# A nanobody interface on a bacterial CRISPR-associated protein

The surface covered by the nanobody comprised several β-strands of a bacterial CRISPR-associated protein and the loops beside them. It presented aliphatic and aromatic side chains, interspersed with hydroxyl groups and charged residues. All structures and binding effects described here were predicted by computation, and none was measured in an experiment.

Target sequence: MKRHLNTLFVTTQGAYLAKEGETVVVKVEGEVKLTIPVHTLGGIVCFGQVSCSPYLMGFCAEKEVAISFLTETGDFLAKVQGPVSGNVLLRREQYRS

Starting nanobody (VHH) sequence: QVQLVESGGGLVQAGGSLRLSCAASGSSDVLIAMGWYRQAPGKQREVVATSRINGITYYADSVKGRFTISRDNDKNTVDLQMNNLKPEDTADYYCRAARLGYGGDIIEYWGQGTQVTVSS

Predicted starting complex, target first:
Amino acid sequence: MKRHLNTLFVTTQGAYLAKEGETVVVKVEGEVKLTIPVHTLGGIVCFGQVSCSPYLMGFCAEKEVAISFLTETGDFLAKVQGPVSGNVLLRREQYRS
Amino acid sequence: QVQLVESGGGLVQAGGSLRLSCAASGSSDVLIAMGWYRQAPGKQREVVATSRINGITYYADSVKGRFTISRDNDKNTVDLQMNNLKPEDTADYYCRAARLGYGGDIIEYWGQGTQVTVSS
Repeated sequence: MKRHLNTLFVTTQGAYLAKEGETVVVKVEGEVKLTIPVHTLGGIVCFGQVSCSPYLMGFCAEKEVAISFLTETGDFLAKVQGPVSGNVLLRREQYRS
Repeated sequence: QVQLVESGGGLVQAGGSLRLSCAASGSSDVLIAMGWYRQAPGKQREVVATSRINGITYYADSVKGRFTISRDNDKNTVDLQMNNLKPEDTADYYCRAARLGYGGDIIEYWGQGTQVTVSS
């Protein structure tokens, strides 16, 4: 049976998501509004004008916690994808001479 | 798979009201957004109103103050109350739903559409 993990939905316009240790911190107008351990999350979904630090993106990708960016109306914009390890390893071995 | 069924379209005089309803079936996953889009003859499809997780809503400027979106989490339905209708609201109205897929993908579902005609 698959474990059911929570999804963090970020809908506050102007929110900024950052990494603090192994947590995601949601800041609005410089004030921390929420702190959640990344290990409790199955994903993060951001609506509209929400920003995210590259270090949080990298940490979440490593932990297989997807980050998705949608418009304010819920249309897909982009998702964070970590390194494609199979392709990276094959490419590196191809060029190791 | 999610199926969306719209109802409530029709012909109405300017200044009148209609209520559109959309019911989602076939999914146990949380729908992260449900909403209404419309397409008038010769125009691109445009967003009308959406209801996101926790009931947070968005309205196109052209309908603010006249249309109200509401979502019933128990019935997995989204309704659009359209008041003070104008001839420019004439369009096919489509229900849209979105859910999370694997790896952060967003899976979209669309209804068949319901026609709204507003006569002067």

Residues were numbered sequentially along each chain rather than by an antibody scheme. In the starting complex, CDR1 and CDR2 met the target around Phe9, with CDR2 extending over Thr11, Phe47, Glu72 and Thr73. CDR3 covered target Val45 and residues between Ser68 and Lys79, while the framework reached target Thr73 and Asp75. Each variant was compared with its parent, the best design at that point.

## Polar contacts in CDR2 and CDR3

The CDR2 mutation N54D ranked better than the starting design and was carried forward. Binder Asn54 had no persistent partner, whereas Asp54 lay against target Thr11, although framework Val47 lost contact with target Thr73. A carboxylate is a good acceptor for a threonine hydroxyl, which may have suited this site, but only packing was seen at this stage.

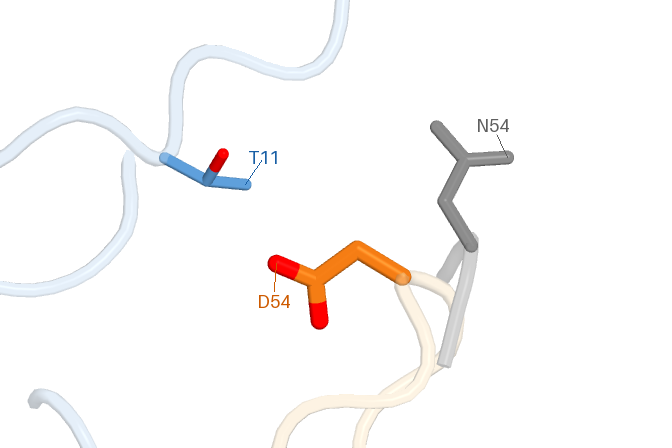
N54D is shown beside target Thr11, with the old side chain in gray, the new one in orange and the target residue in blue. Dashes in these pictures mark polar contacts in a single prediction; a bond that most other predictions lack is treated as absent in the text.

D105Y, in CDR3, was strongly disfavored by the calculation and was discarded. Binder Asp105 had formed a salt bridge with target Lys79, and with tyrosine in its place the nanobody could not be positioned reliably. A bulky, neutral ring cannot reproduce an ion pair, which suggested that the bridge helped to anchor the loop.

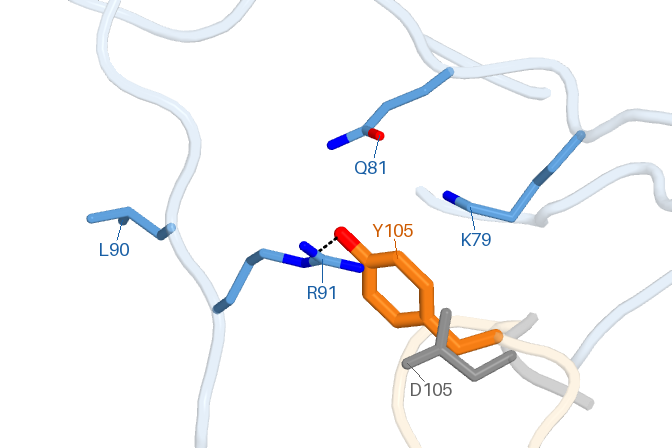
D105Y is shown with target Lys79, Gln81, Leu90 and Arg91.

At the neighboring position, G104E gave a poorer predicted binder, so glycine stayed. Binder Glu104 preserved the backbone hydrogen bond to target Ser68, added a hydrogen bond to target Thr7, and rested against target Gly42, Gly43 and Ala66. The cost of partly burying a charge among these uncharged residues may have outweighed the added contacts.

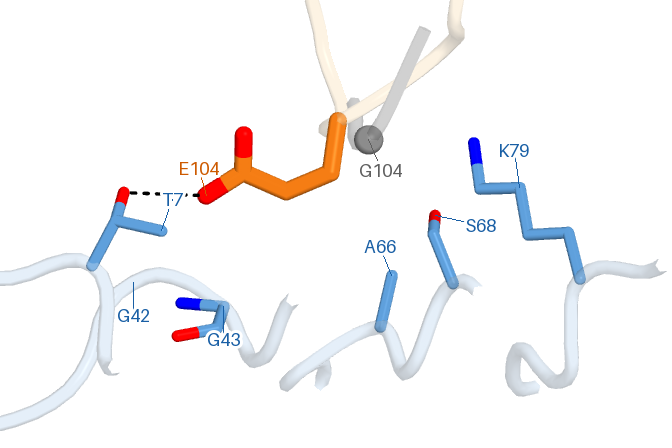
G104E is shown among target Thr7, Gly42, Gly43, Ala66, Ser68 and Lys79.

## The CDR1 margin and the hydrophobic strand surface

The CDR1 mutation D29E left the ranking essentially unchanged and was not retained. Neither aspartate nor glutamate at binder position 29 made lasting contact with the target, so lengthening the side chain while keeping its charge apparently offered nothing new.

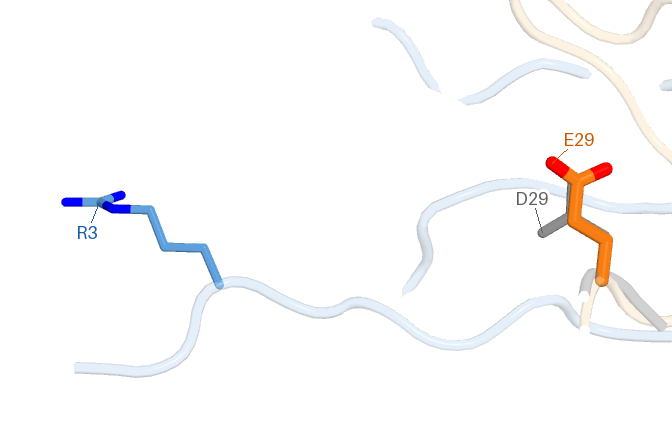
D29E is shown with target Arg3.

With R52L in CDR2, the modelled interface improved, and this variant became the parent. Binder Arg52 had leaned on target Phe47 and donated a hydrogen bond to the backbone of target Glu72. Leu52 gave up that bond but kept the aromatic contact, and framework Val47 again met target Thr73. A compact, uncharged side chain probably suited the phenyl ring better than a long, charged one.

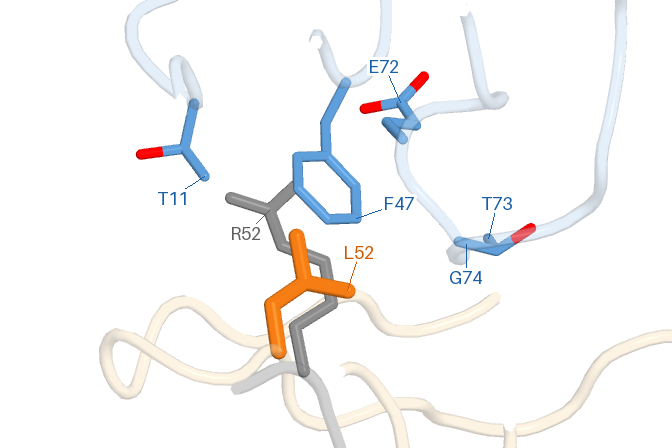
R52L is shown with target Thr11, Phe47, Glu72, Thr73 and Gly74.

L100F, in CDR3, was predicted to diminish binding and was set aside. In the parent, binder Leu100 lay against target Thr7 and Val45. Phe100 kept both partners and also reached target Gly43, so lost contacts did not explain the result. The rigid ring may simply have fitted this surface less comfortably than leucine.

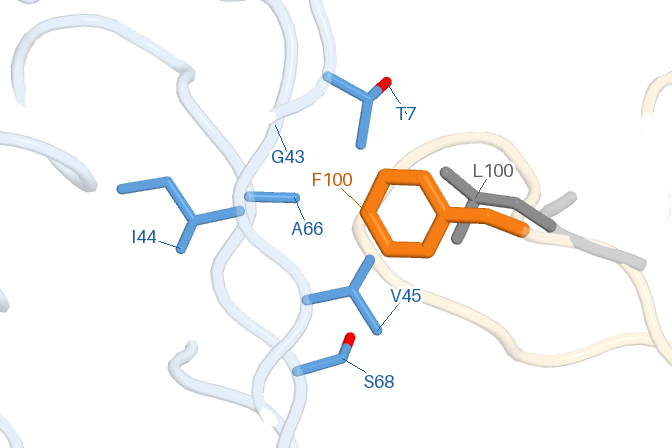
L100F is shown with target residues including Thr7, Gly43 and Val45.

In CDR2, L52K ranked worse, and leucine was kept. Binder Lys52 touched target Thr11 as well as Phe47 and restored the hydrogen bond to the backbone of target Glu72. Both arginine and lysine had now made this bond and ranked below leucine, suggesting that it did not repay the cost of holding a flexible, charged chain at this site.

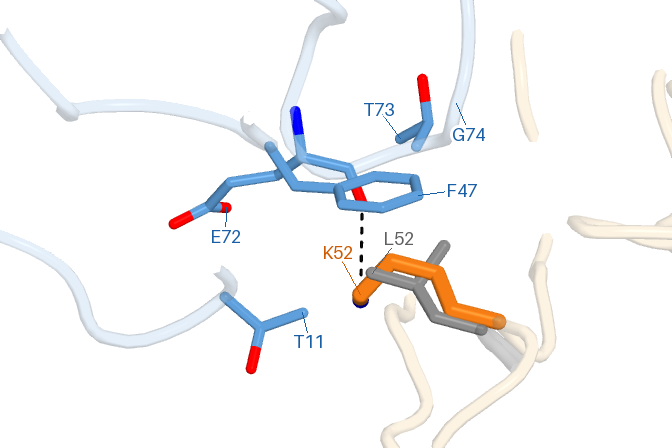
L52K is shown with target Thr11, Phe47, Glu72, Thr73 and Gly74.

## CDR3 along the target segment from Ser68 to Phe76

The calculation disfavored I106F, leaving the parent in place. Like the isoleucine it replaced, binder Phe106 contacted target Leu70 and Phe76. Elsewhere in CDR3, however, Arg96 lost its packing against target Asp75, Leu100 left target Thr7, and Gly104 lost its backbone hydrogen bond to target Ser68. The larger ring seemed to be accommodated at the expense of the surrounding loop.

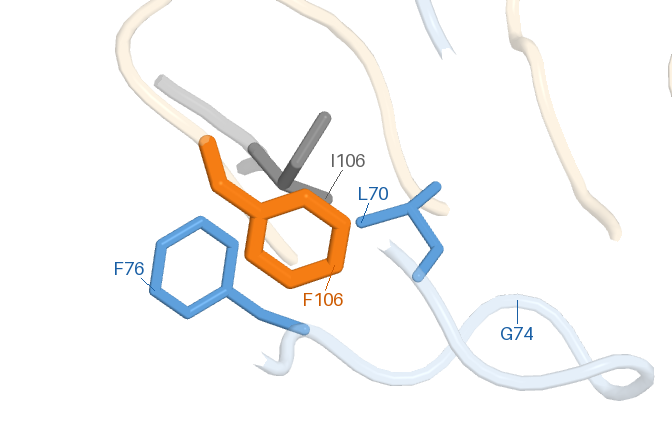
I106F is shown beside target Leu70, Gly74 and Phe76.

A98V ranked about level with the parent and was not adopted. Alanine and valine at binder position 98 both only grazed target Gly74, but the nanobody shifted on the surface. Binder Val30 reached target His4, and binder Arg96 gained a hydrogen bond to the backbone of target Thr73. Meanwhile, target Asp75 lost its hydrogen bond from binder Tyr37 and its packing with Arg96. These gains and losses apparently cancelled.

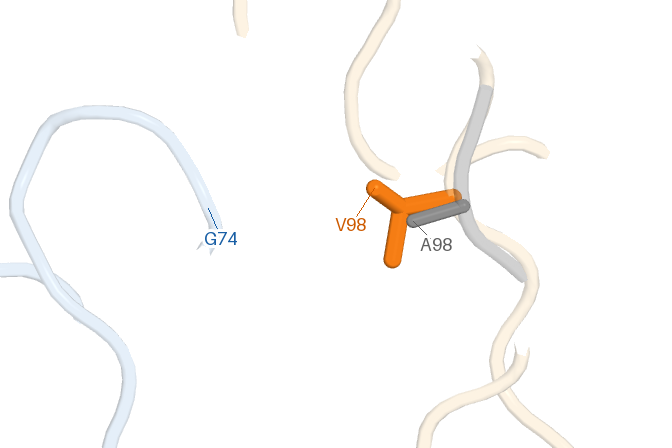
A98V is shown beside target Gly74.

G104D produced a far poorer predicted binder and was rejected. The parent's Gly104 had bonded through its backbone to target Ser68, but the aspartate variant yielded no dependable binding arrangement, so its contacts could not be assessed. Together with the glutamate result, this suggested that negative charge was poorly tolerated where the loop approached the target strand.

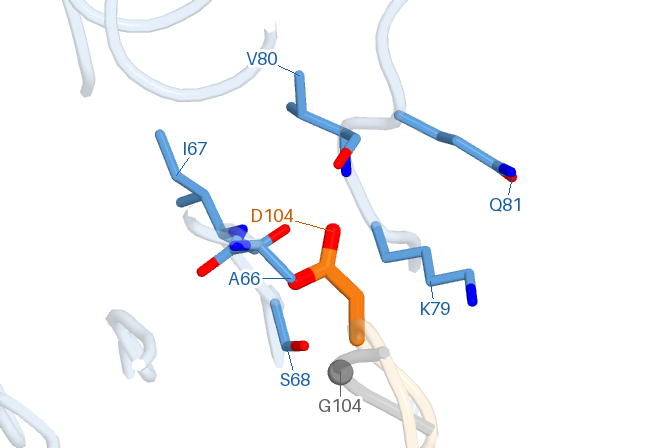
The G104D variant is laid onto the parent's pose, with target residues including Ala66, Ser68 and Lys79.

R96L, at the base of CDR3, ranked far worse, and arginine remained. Binder Arg96 had lain along target Asp75, formed a salt bridge with it, and donated a hydrogen bond to the backbone of target Gly74. A leucine side chain can supply neither polar interaction, which plausibly explained why the variant's placement on the target became uncertain.

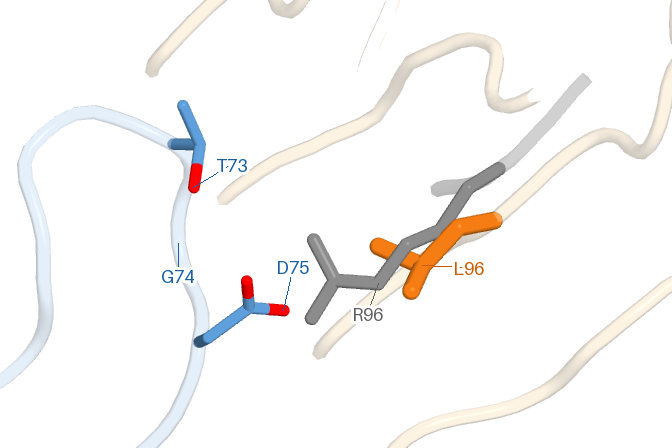
R96L is shown with target Thr73, Gly74 and Asp75.

## Contacts around target Phe9, Thr11, Lys79 and Phe47

The CDR2 mutation I53V made no appreciable difference to predicted binding, and the parent was kept. Binder Val53 rested on target Phe9 just as isoleucine had, implying that either β-branched hydrophobic residue could serve this contact.

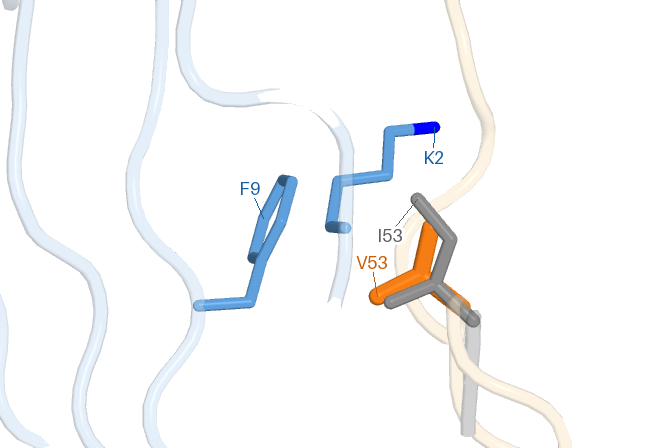
I53V is shown with target Lys2 and Phe9.

Further along CDR2, I56T was favored by the calculation and joined N54D and R52L in the parent. Both side chains made only glancing contact with target Thr11, so the contacts did not account for the gain. One possibility was that a small polar residue suited this lightly engaged position better than a hydrophobic one.

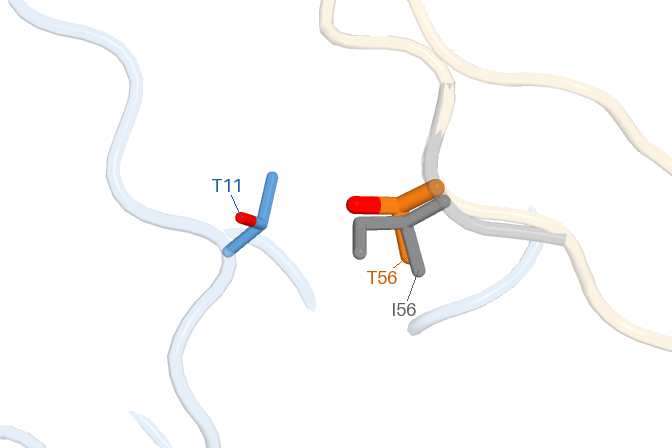
I56T is shown beside target Thr11.

G103D, in CDR3, was neither favored nor disfavored and was not carried forward. Binder Asp103 maintained the backbone hydrogen bond that glycine had made to target Lys79, but its carboxylate added no salt bridge. A contact made by the main chain could reasonably survive such a change of side chain.

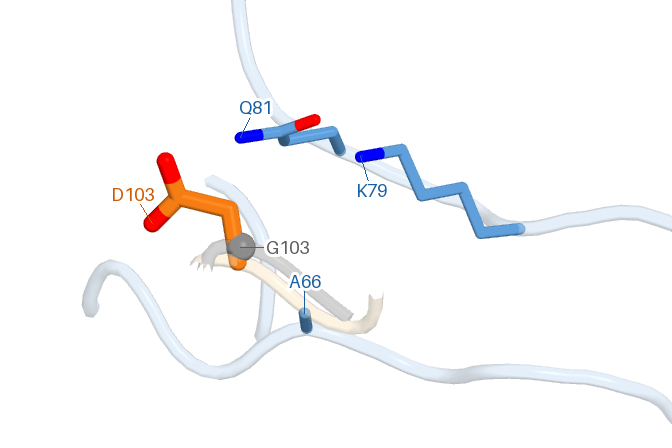
G103D is shown with target Ala66, Lys79 and Gln81.

The modelled interface deteriorated with L52M, so CDR2 retained its leucine. Binder Met52 stayed on target Phe47 and also reached target Thr73. Because methionine is uncharged, charge alone could not explain the preferences at this position. Leucine is also less flexible than methionine, lysine or arginine, and its compact, branched shape may have been the common advantage.

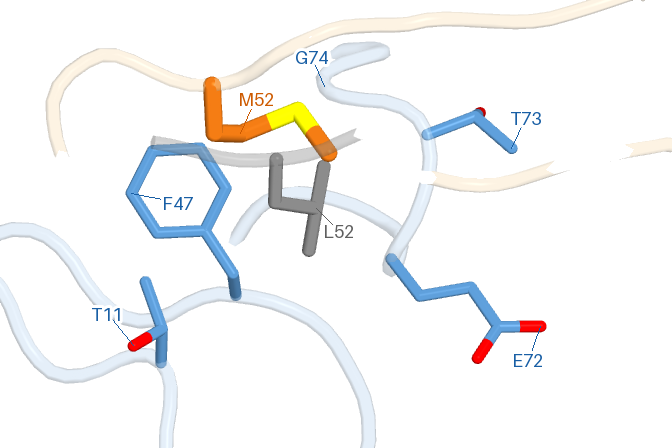
L52M is shown with target Thr11, Phe47, Glu72, Thr73 and Gly74.

## CDR3 against target Val45, Ala66 and Leu70

Combining D29L in CDR1 with G104F in CDR3 was predicted to diminish binding greatly, and neither mutation was kept. Binder Leu29, like the aspartate before it, found no stable partner. Binder Phe104 retained the backbone bond to target Ser68 and spread across target Thr7, Gly42, Gly43, Val45 and Ala66, while the nanobody changed position. Crowding by the ring was a plausible cause, although the effects of the paired mutations could not be separated.

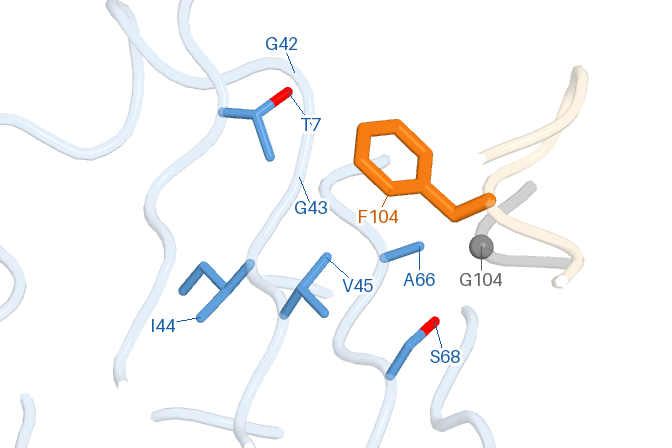
G104F is shown with target residues including Thr7, Gly42, Gly43, Val45, Ala66 and Ser68.

G104V ranked about the same as the parent, which therefore kept its glycine. Binder Val104 held the backbone bond to target Ser68 and added contacts with target Gly43, Val45 and Ala66, while binder Leu100 exchanged target Val45 for target Phe9. There was evidently room for a modest nonpolar side chain, but filling it brought no predicted benefit.

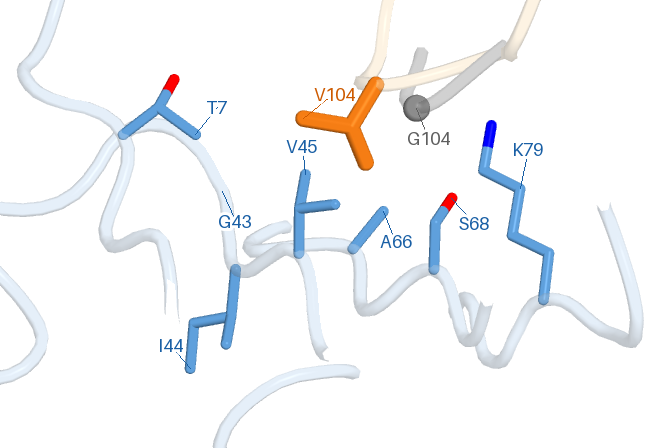
G104V is shown with target residues including Gly43, Val45, Ala66 and Ser68.

I106F, now introduced into the parent carrying I56T, ranked worse and was dropped. Binder position 106 kept its contacts with target Leu70 and Phe76, and binder Thr50 gained a hydrogen bond to the backbone of target Thr73. As before, however, binder Arg96 lost packing with target Asp75, and binder Gly104 lost its bond to target Ser68. The recurrence strengthened the inference that the ring disturbed the seating of CDR3.

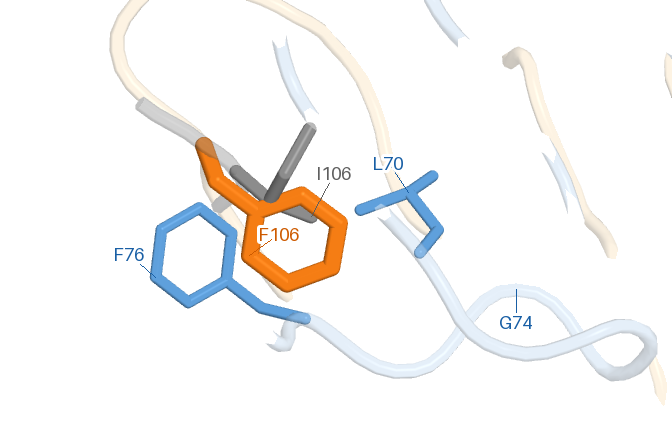
I106F is shown with target Leu70, Gly74 and Phe76.

Together, the CDR3 mutations A98V and I106V were predicted to boost binding, and both were retained. Binder Val106 preserved the contacts with target Leu70 and Phe76, while Val98 brushed target Gly74, where alanine had made no lasting contact in this parent. Binder Val30, Ile32 and Leu52 gained contacts with target His4, Phe47 and Thr11, respectively. Target Asp75 lost its hydrogen bond from binder Tyr37 and its packing with binder Arg96. A98V alone had been neutral in an earlier parent, but I106V was never examined alone, so the gain may have depended on the combination.

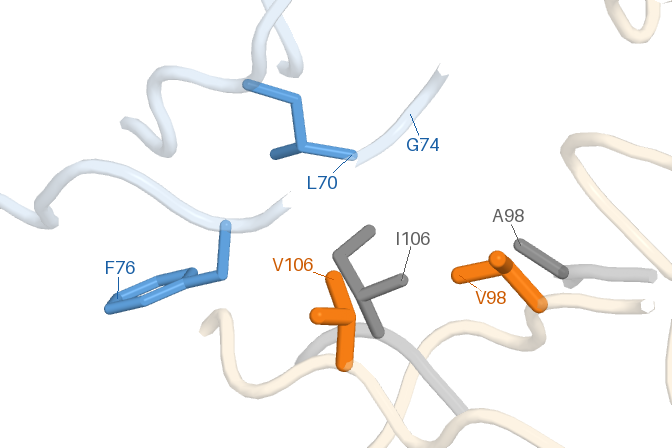
A98V and I106V are shown with target Leu70, Gly74 and Phe76.

## The interface as a whole

The best design overall carried R52L, N54D, I56T, A98V and I106V. It ranked far better than the starting nanobody, and its interface was predicted with confidence.

Final nanobody sequence: QVQLVESGGGLVQAGGSLRLSCAASGSSDVLIAMGWYRQAPGKQREVVATSLIDGTTYYADSVKGRFTISRDNDKNTVDLQMNNLKPEDTADYYCRAVRLGYGGDVIEYWGQGTQVTVSS

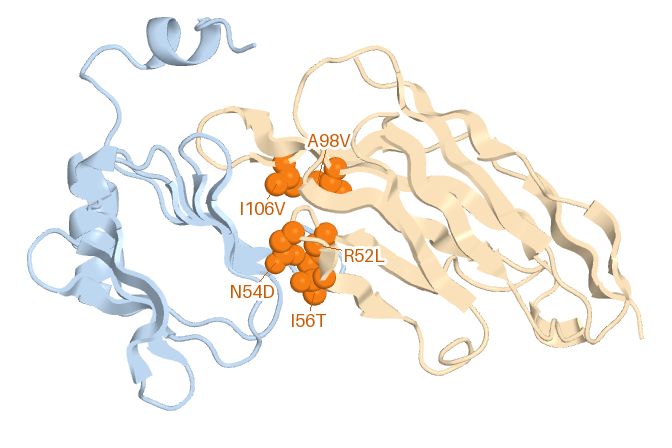
The whole final complex is shown with the target in pale blue, the binder in pale orange and the side chains that differ from the start as orange spheres.

In this complex, binder Asp54 and Thr56 both formed hydrogen bonds with target Thr11. Asp54 also bonded to the backbone of target Met1, and binder Ile53 made a backbone hydrogen bond to target Lys2. Binder Ile32 and Ile53 covered target Phe9, while binder Val47, Thr50 and Tyr58 gathered around target Thr73.

The predictions favored a binder that combined specific charge pairs with compact aliphatic packing. Its Arg96 and Asp105 appeared to anchor CDR3 to target Asp75 and Lys79, and small polar residues at positions 54 and 56 suited target Thr11. Leucine was preferred at binder position 52, against target Phe47, and at position 100, against target Val45. Isoleucine or valine served at binder positions 53 and 106, with Val106 favored in combination with Val98. At binder position 104, glycine or valine was compatible with the backbone bond to target Ser68.

The calculations disfavored replacing either charged anchor with the neutral residues tried, placing long, flexible chains at binder position 52, introducing acids at 104, or adding aromatic bulk at 100, 106 and probably 104. On this surface, side chains of suitable size and polarity were a better guide to predicted binding than additional contacts.